Side-chain replacements in a nanobody against a Pseudidiomarina DUF192 protein

The target was a DUF192 domain-containing protein from Pseudidiomarina.

Target sequence: MFRTKHTLASVLLLACGYLAPLHVQAQTDCTTDADNQCSYQTTQLCIADVPGATPMQVEIADTFGKRARGLMHRDGLPTHQGMWFLYDSERPGYSGFWMYNTRIPLDIAYLDEDLRVVKTFTMQPCTSVNPRNCPSYKPGANYWSALEMSAGYFDQYGITSGTQLQLCD

Starting nanobody (VHH) binder: QVQLQESGGGLVQPGGSLRLSCAASGFTFSHFSMYWVRQAPEKGLEWVSTINRLSLGTYYKDSVKGRFTVSRDNAKNTLYLQMNSLKPEDAAQYYCARTEPDSGSPLYRGQGTQVTVSS

Predicted complex (target, then binder):
């Protein structure tokens, strides 16, 4: 799950109020299924406490539309590849991710401002036609970003609450 | 007090270049996505560019893609806009801007810097 449906709508209204007409703002968004309007910039995240670990190659979801789409409809996720969800503000711990239209199980790590893991879950697919049947996975602590990887990745590579992440050098 | 101070505007010929700067103070600059917006005479504010708080995402109005580059230096609390291949339609008062993190909050911007492109 990439966002609660009501939280992201509030952020979008902020962006529309004074900056640009709504249609101009949507040009930076992934709310459409058109291939040429939904591309993700990427970066590498590294585990500070695990020397020699393979970097995580992550797509960046830093707009409302990119976060809302997330990893929906993906049939697989290669090892060491994931998605990093960035927010413009600290998110409350009662706001969690869900797995609506997500076909594969995922691990999620919620990160504080310094990229330290505050909570992890393994999340199960949810392909119900009714989104209300998809539970959210709430961290219970505030966060600034979230990282999704294939299910089991965090256990395999020792990522747990307290793990420090960083941008790779 | 949120303070944003733009600089680097001026008069250029078509095809010329300018580099705008925006000095930020009164808030934790590294916590916010930052925006460039502009206003030409008798027009409303027009979005130009966005950069996320970590410089890992940049976004541009279609008419400036490939000509303008947004960047930031969080250690210096400074936002930049490199403007190349300037056209007469780029002439405007340019503002750096920040929004409130919660919805419905007003746009924070500076006094702006004037870009004039002589034909």
């Amino acid at each position: 799950m990439f966002r609660t449906k009501h939280t992201l709508a509030s952020v979008l209204l902020l962006a529309c109020g004074y900056l640009a007409p709504l249609h101009v703002q949507a040009q930076t968004d992934c709310t459409t299924d058109a291939d040429n309007q939904c591309s993700y910039q990427t970066t590498q995240l590294c585990i500070a406490d695990v020397p020699g670990a393979t970097p995580m190659q992550v797509e960046i979801a830093d707009t409302f539309g990119k976060r809302a789409r997330g990893l929906m409809h993906r049939d697989g996720l290669p090892t060491h590849q994931g998605m990093w969800f960035l927010y413009d503000s600290e998110r409350p711990g009662y706001s969690g991710f869900w797995m609506y239209n997500t076909r594969i199980p995922l691990d999620i790590a919620y990160l504080d401002e310094d990229l330290r893991v505050v909570k992890t879950f393994t999340m199960q697919p949810c392909t119900s036609v009714n989104p209300r049947n998809c539970p959210s996975y709430k961290p219970g602590a505030n966060y600034w970003s979230a990282l999704e990887m294939s299910a089991g990745y965090f256990d395999q590579y020792g990522i747990t609450s307290g793990t420090q992440l960083q941008l790779c050098d | 007090q949120v303070q944003l101070q733009e600089s680097g505007g001026g008069l250029v010929q078509p095809g010329g270049s300018l580099r705008l700067s925006c000095a930020a103070s009164g808030f934790t600059f590294s916590h916010f996505s930052m925006y460039w917006v502009r206003q030409a005479p008798e027009k409303g504010l027009e979005w130009v560019s966005t950069i996320n708080r970590l410089s890992l995402g940049t976004y541009y109005k279609d008419s400036v893609k490939g000509r303008f580059t947004v960047s930031r230096d969080n250690a210096k609390n400074t936002l930049y806009l490199q403007m190349n291949s300037l056209k007469p339609e780029d002439a405007a008062q340019y503002y750096c801007a920040r929004t409130e993190p919660d919805s419905g909050s007003p746009l924070y911007r500076g006094q702006g810097t004037q870009v004039t492109v002589s034909s």

All structures and binding effects were evaluated computationally, and none was measured.

Step 1. The replacement P106→I changed a proline in the binder's CDR3 loop that had no consistent contact with the target. The variant's affinity was estimated to be higher than that of the start, and it became the incumbent. In a shifted pose, I106 rested against target V24 and binder L45 against target L22, while binder D102 gained a salt bridge to target R67 and a hydrogen bond to the backbone of target D88. Isoleucine probably supplied useful hydrophobic surface, and removing proline may have let the loop settle differently.

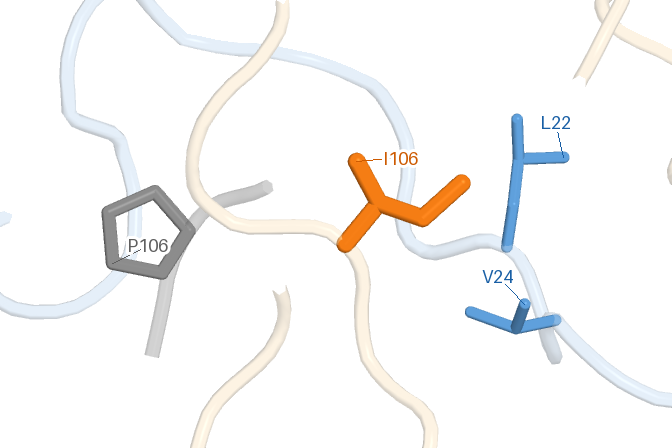
P106→I near target L22 and V24, with the earlier binder overlaid on the new pose, the old side chain gray, the new one orange and target residues blue. Each close-up shows one of several predicted models, with close polar atoms joined by dashes; some don't hold up in repeat predictions, and the text doesn't count them.

Step 2. G57→D/S105→T replaced a CDR2 glycine that grazed target Q41 and D62 and a CDR3 serine that grazed target L22. The model indicated greatly impaired binding, and the incumbent stayed. No reliable pose emerged. An aspartate beside target D62 might be repelled, but its effect could not be separated from the threonine's.

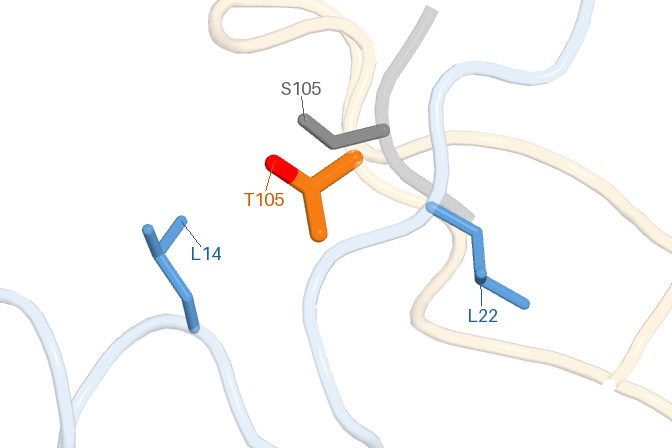
S105→T near target L14 and L22, with the variant overlaid on the earlier pose.

Step 3. L107→W enlarged a CDR3 residue that had no lasting target contact in the incumbent. Predicted affinity decreased. W107 lay against target L19, P21 and L22 and formed a main-chain hydrogen bond with L19, while binder D102 lost both its bond to the target D88 backbone and its proximity to that residue's negative charge. Accommodating the large ring may have cost the loop more than the added contacts returned.

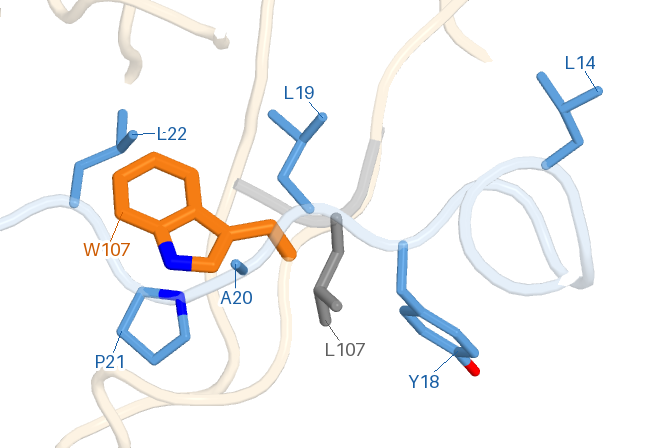
L107→W with target L14 and Y18 through L22.

Step 4. L54→Y/D102→E altered a CDR2 leucine seated on target W84 and L86, and the aspartate that bonded to target R67 and the D88 backbone. The variant's affinity was estimated to be lower than the incumbent's. Y54 also reached target L167, but E102 kept only glancing contacts. As the pose moved, binder H31 lost its hydrogen bond to target E113, and binder W47 and L56 left target A26 and W84, respectively. The longer acid may have fitted poorly, though either replacement could have contributed.

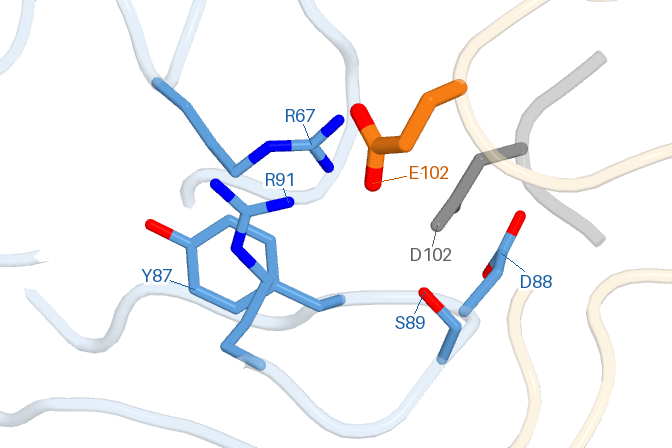
D102→E among target R67, Y87, D88, S89 and R91.

Step 5. T58→S/Y59→A trimmed adjacent CDR2 residues. The T58 backbone had hydrogen-bonded to target Q41, while Y59 had bonded to target D62 and K66 and leaned on D62 and T63. Modelled binding was severely impaired, and the binder could not be placed with confidence. Losing the tyrosine's ring and hydroxyl seemed the likelier cause, since serine can make the same backbone bond as threonine.

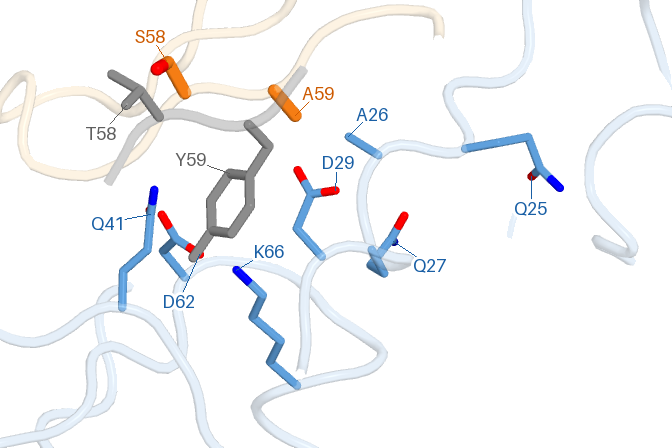
T58→S/Y59→A with target residues including Q41, D62 and K66.

Step 6. L54→Y/L56→V changed two CDR2 leucines on a hydrophobic patch of the target's strands, L54 touching target W84 and L86, and L56 touching target I60 and W84. Predicted affinity roughly matched that of the incumbent, which was retained. Y54 added target L115 and L167, and V56 met target T43, I60 and L167. The pose changed, however, and losses elsewhere, including binder L45 against target L22, may have offset the new packing.

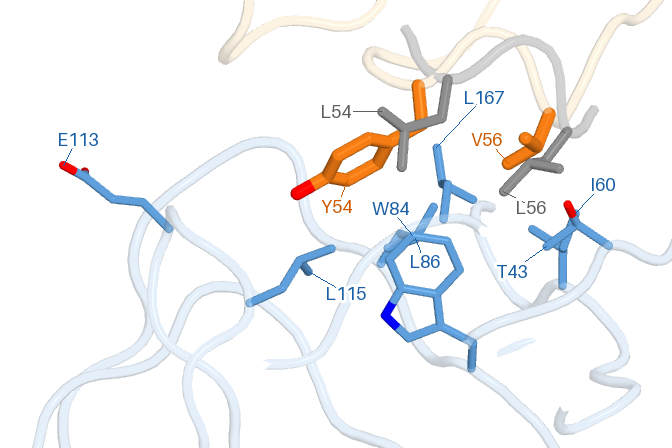
L54→Y/L56→V with target T43, I60, W84, L86, L115 and L167.

Step 7. H31→R/S103→N replaced a CDR1 histidine that hydrogen-bonded to target E113 and lay against E113 and W144, along with a CDR3 serine lacking a regular partner. Affinity was estimated to be close to the incumbent's, and neither replacement was kept. R31 preserved the packing and formed a salt bridge with target E113, but in the altered pose binder D102 lost its bridge to target R67. One charge pair may simply have been traded for another.

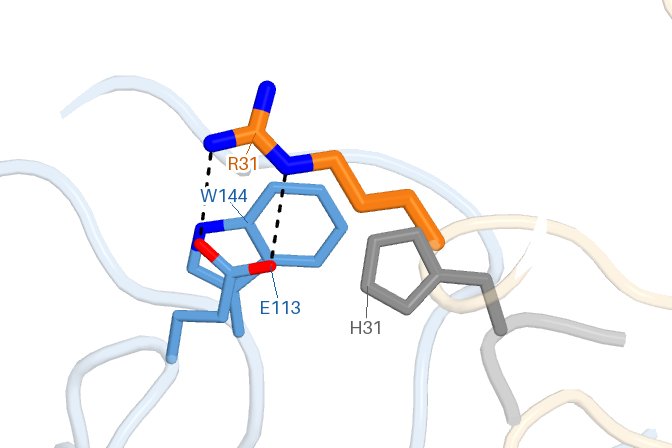
H31→R beside target E113 and W144.

Step 8. R53→L removed a CDR2 arginine that hydrogen-bonded to the backbone of target Y87 and W144. The model reported sharply impaired binding and gave no dependable pose. Because this replacement came alone, the loss could be assigned to position 53. A leucine side chain cannot donate hydrogen bonds, so the binder probably lost an anchor to the target's main chain.

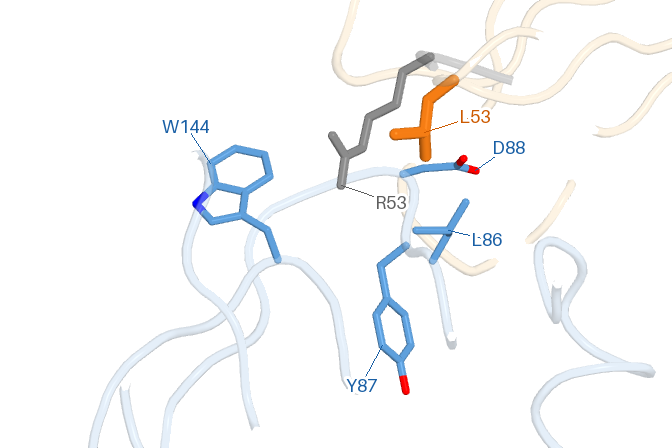
R53→L with target L86, Y87, D88 and W144.

Step 9. S33→V replaced a CDR1 serine that hydrogen-bonded to target D88. Computed affinity was about level with the incumbent's, so serine stayed. Valine sat against D88 without the bond, the pose moved, and binder D102 lost its bonds to target R67 and D88. These polar links appeared dispensable, although the contacts did not show what compensated for them.

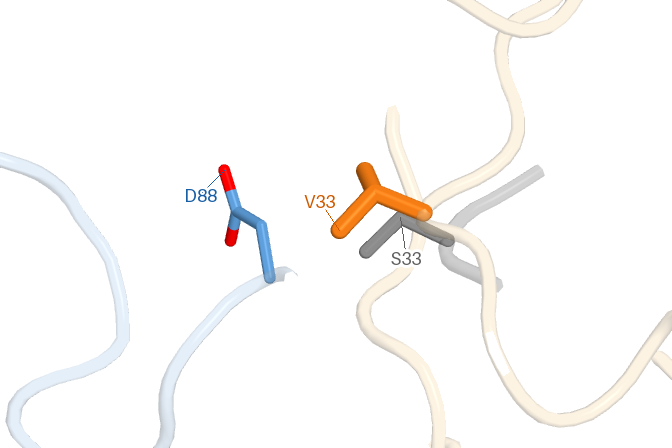
S33→V beside target D88.

Step 10. L54→Y/L56→F put aromatic rings in place of the leucines covering target I60, W84 and L86. The variant's affinity was estimated to be far below the incumbent's, and its placement was uncertain. It differed from the step 6 variant only in having phenylalanine instead of valine at position 56. That suggested crowding, at least with tyrosine at position 54.

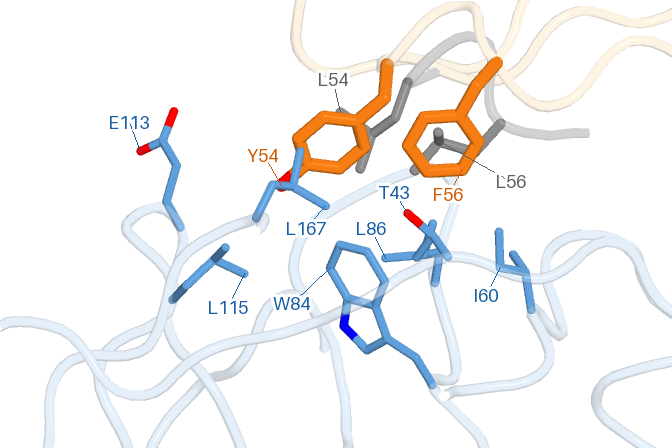
L54→Y/L56→F with target residues including T43, I60, W84 and L86.

Step 11. L107→F again changed the CDR3 leucine that lacked a stable target contact. The prediction was impaired binding. F107 found target L14 in a shifted pose, but binder L45, P101 and D102 lost their respective interactions with target L22, S89 and R67. Together with step 3, this suggested that an aromatic residue here made its own contacts at the expense of others.

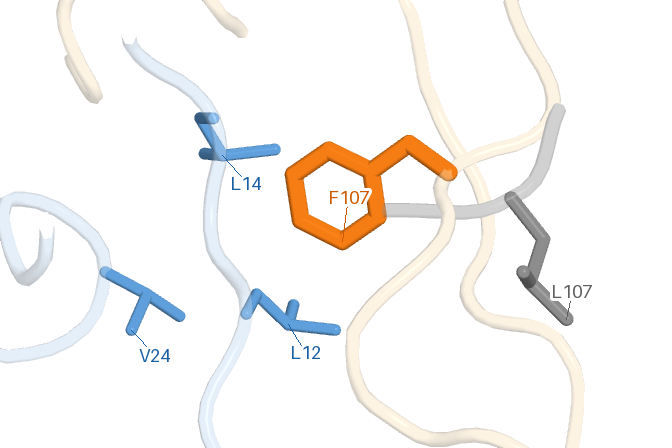
L107→F near target L12, L14 and V24, with the earlier binder overlaid on the new pose.

Step 12. L56→V/G104→E shortened the leucine on target I60 and W84 and replaced a CDR3 glycine that brushed target L22 and V24. Predicted affinity increased, and this variant became the incumbent. With the pose adjusted, V56 nestled among target T43, I60, W84 and L167, and E104 touched and hydrogen-bonded to target H23. Binder D102 lost its bond to target D88 but also escaped that residue's like charge. A snugger fit for valine or the new CDR3 contact could explain the gain, as neither replacement was tested alone.

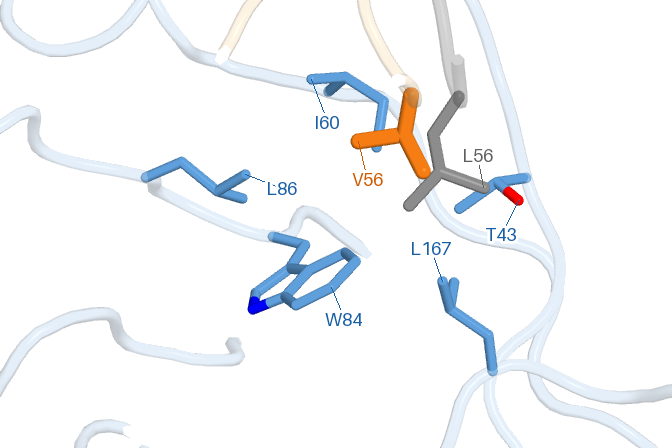
L56→V among target T43, I60, W84, L86 and L167.

Step 13. H31→F/R53→W replaced the histidine on target E113 and W144 and the arginine bonded to the backbone of target Y87 and W144. Affinity was estimated to be much lower than the new incumbent's, with no trustworthy pose. As in step 8, losing the arginine's hydrogen bonds was a plausible cause, and phenylalanine could not have preserved the bond to E113 either.

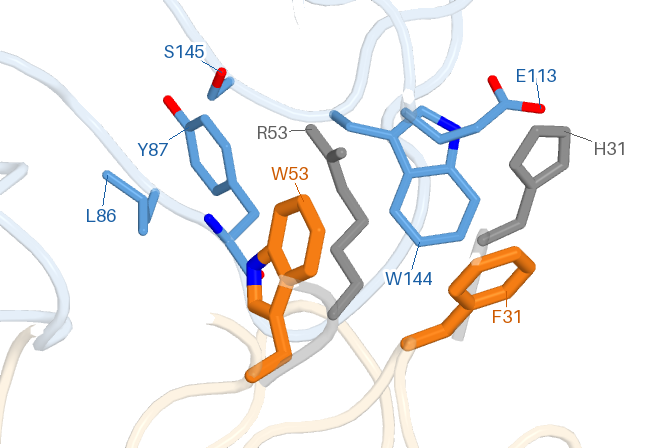
H31→F/R53→W with target L86, Y87, E113, W144 and S145.

Step 14. Y59→D/S105→G changed the tyrosine bonded to target D62 and K66 and a serine that only skimmed target A20 and L22. The model indicated heavily impaired binding. D59 lay against target Q27 without those bonds, and G105 made only faint contact. In the new pose, binder L45 and L107 reached target L19, but binder I106 left target V24. A short acid was probably a poor substitute for tyrosine near D62, and glycine may also have loosened CDR3.

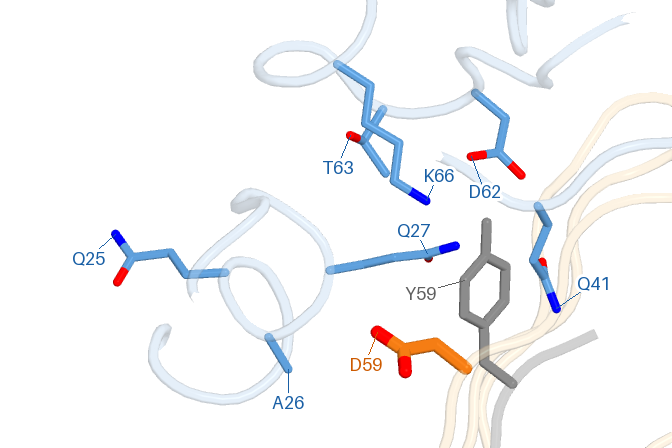
Y59→D with target residues including Q27, D62, T63 and K66.

Step 15. G57→N/T58→Q replaced the glycine lightly touching target Q41 and D62 and the threonine whose backbone bonded to Q41. Predicted affinity fell steeply. Yet N57 hydrogen-bonded to target Q41 and D62, and Q58 kept the backbone bond. The pose shifted, bringing binder V37 onto target L22 while separating binder W47 from target A26 and binder V56 from target T43. These contacts did not explain so large a loss, but together with step 2 the result hinted that the loop needed glycine's backbone freedom.

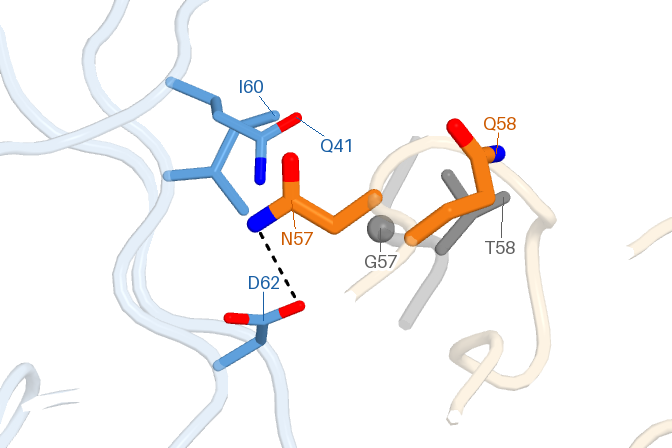
G57→N/T58→Q beside target Q41, I60 and D62.

Step 16. L54→W/Y59→F enlarged the leucine on target W84 and L86 and removed the hydroxyl from the tyrosine bonded to target D62 and K66. Estimated affinity was far lower than the incumbent's, and the model settled on no convincing arrangement. Excess bulk at position 54, lost hydrogen bonds at position 59, or both could have been responsible.

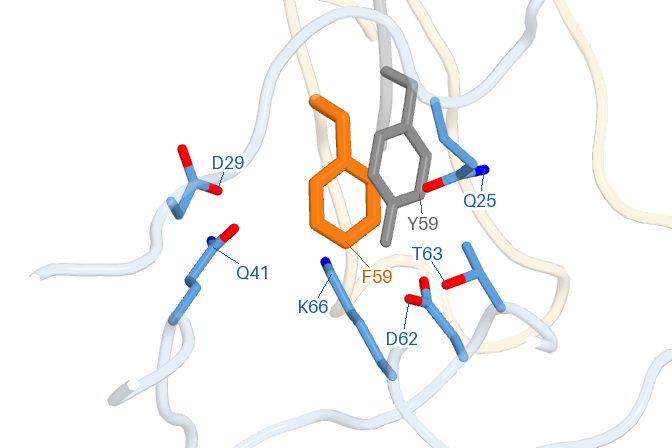
Y59→F with target residues including Q41, D62, T63 and K66.

Step 17. S30→R/S105→I replaced a CDR1 serine with no persistent target contact and the CDR3 serine at the edge of target A20 and L22. The model indicated improved binding, making this variant the incumbent. R30 formed a salt bridge with target E113, while I105 only brushed target L22 and H23. Binder P101 gained contact with target D88, and binder D102 came near that acid and lost a bridge to target R91. The new charge pair, added with binder H31 still in place, was the most evident explanation, although it was not isolated.

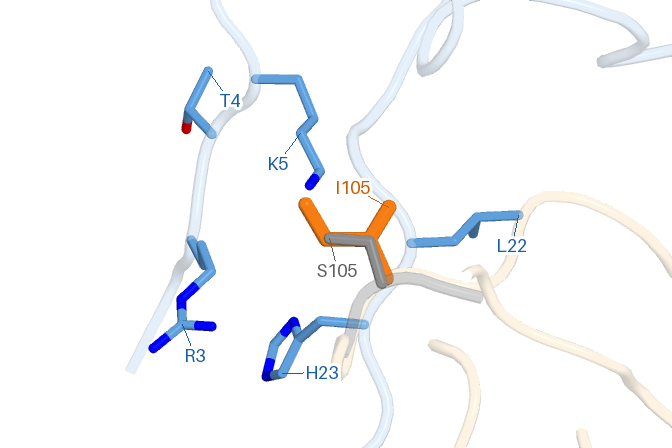
S105→I near target R3, T4, K5, L22 and H23, with the earlier binder overlaid on the new pose.

Step 18. V56→Q/E104→T replaced the valine among target T43, I60, W84 and L167 and the glutamate that by then lay against target V24 and Q25, sharing a main-chain hydrogen bond with V24. Predicted affinity decreased, and the incumbent stood. Q56 bonded to target T43 and still touched L167, but gave up I60 and W84. T104 kept the main-chain bond without the packing, while binder I105 gained contact with target H23. Reduced packing at either replaced position probably outweighed the gains.

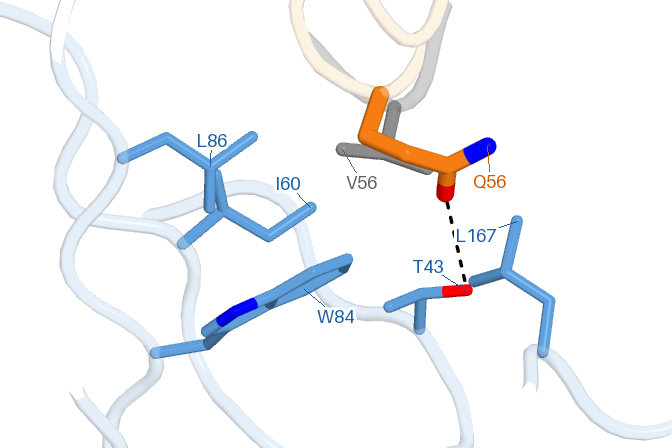
V56→Q among target T43, I60, W84, L86 and L167.

The best design overall came from step 17 and carried S30→R/L56→V/G104→E/S105→I/P106→I. It was predicted to bind far better than the start, with a confidently modelled interface.

Final sequence: QVQLQESGGGLVQPGGSLRLSCAASGFTFRHFSMYWVRQAPEKGLEWVSTINRLSVGTYYKDSVKGRFTVSRDNAKNTLYLQMNSLKPEDAAQYYCARTEPDSEIILYRGQGTQVTVSS

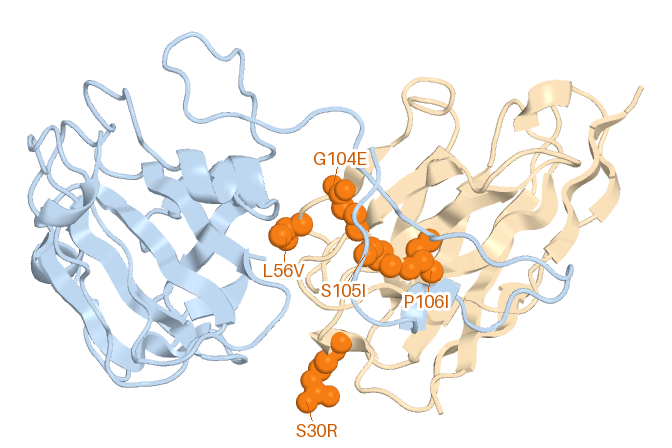
The whole final complex, with the target pale blue, the binder pale orange and side chains that differ from the start shown as orange spheres.

Against this target, the predictions favored a CDR2 that combined hydrogen bonding with modest hydrophobic bulk. Binder R53 held the backbone of target Y87 and W144, binder N52 and Y59 engaged target D62, and Y59 also reached target K66. Aliphatic residues at binder positions 54 and 56 suited the patch around target I60, W84 and L86. In CDR1, the favored arrangement placed R30 and H31 together against acidic target E113. In CDR3, it set I106 and E104 along the target's L22 to Q25 loop through packing and main-chain bonds, supported by binder framework residues L45 and W47.

The predictions disfavored hydrophobic substitutes for binder R53, aromatic residues at position 107, and rings at both 54 and 56. Every variant that replaced binder G57 or Y59 fared far worse, and those with glutamine at 56 or glutamate at 102 also fell behind, though all of that evidence came from paired replacements. Extra contacts alone did not ensure better predicted binding, so each had to be weighed against what the rest of the interface gave up.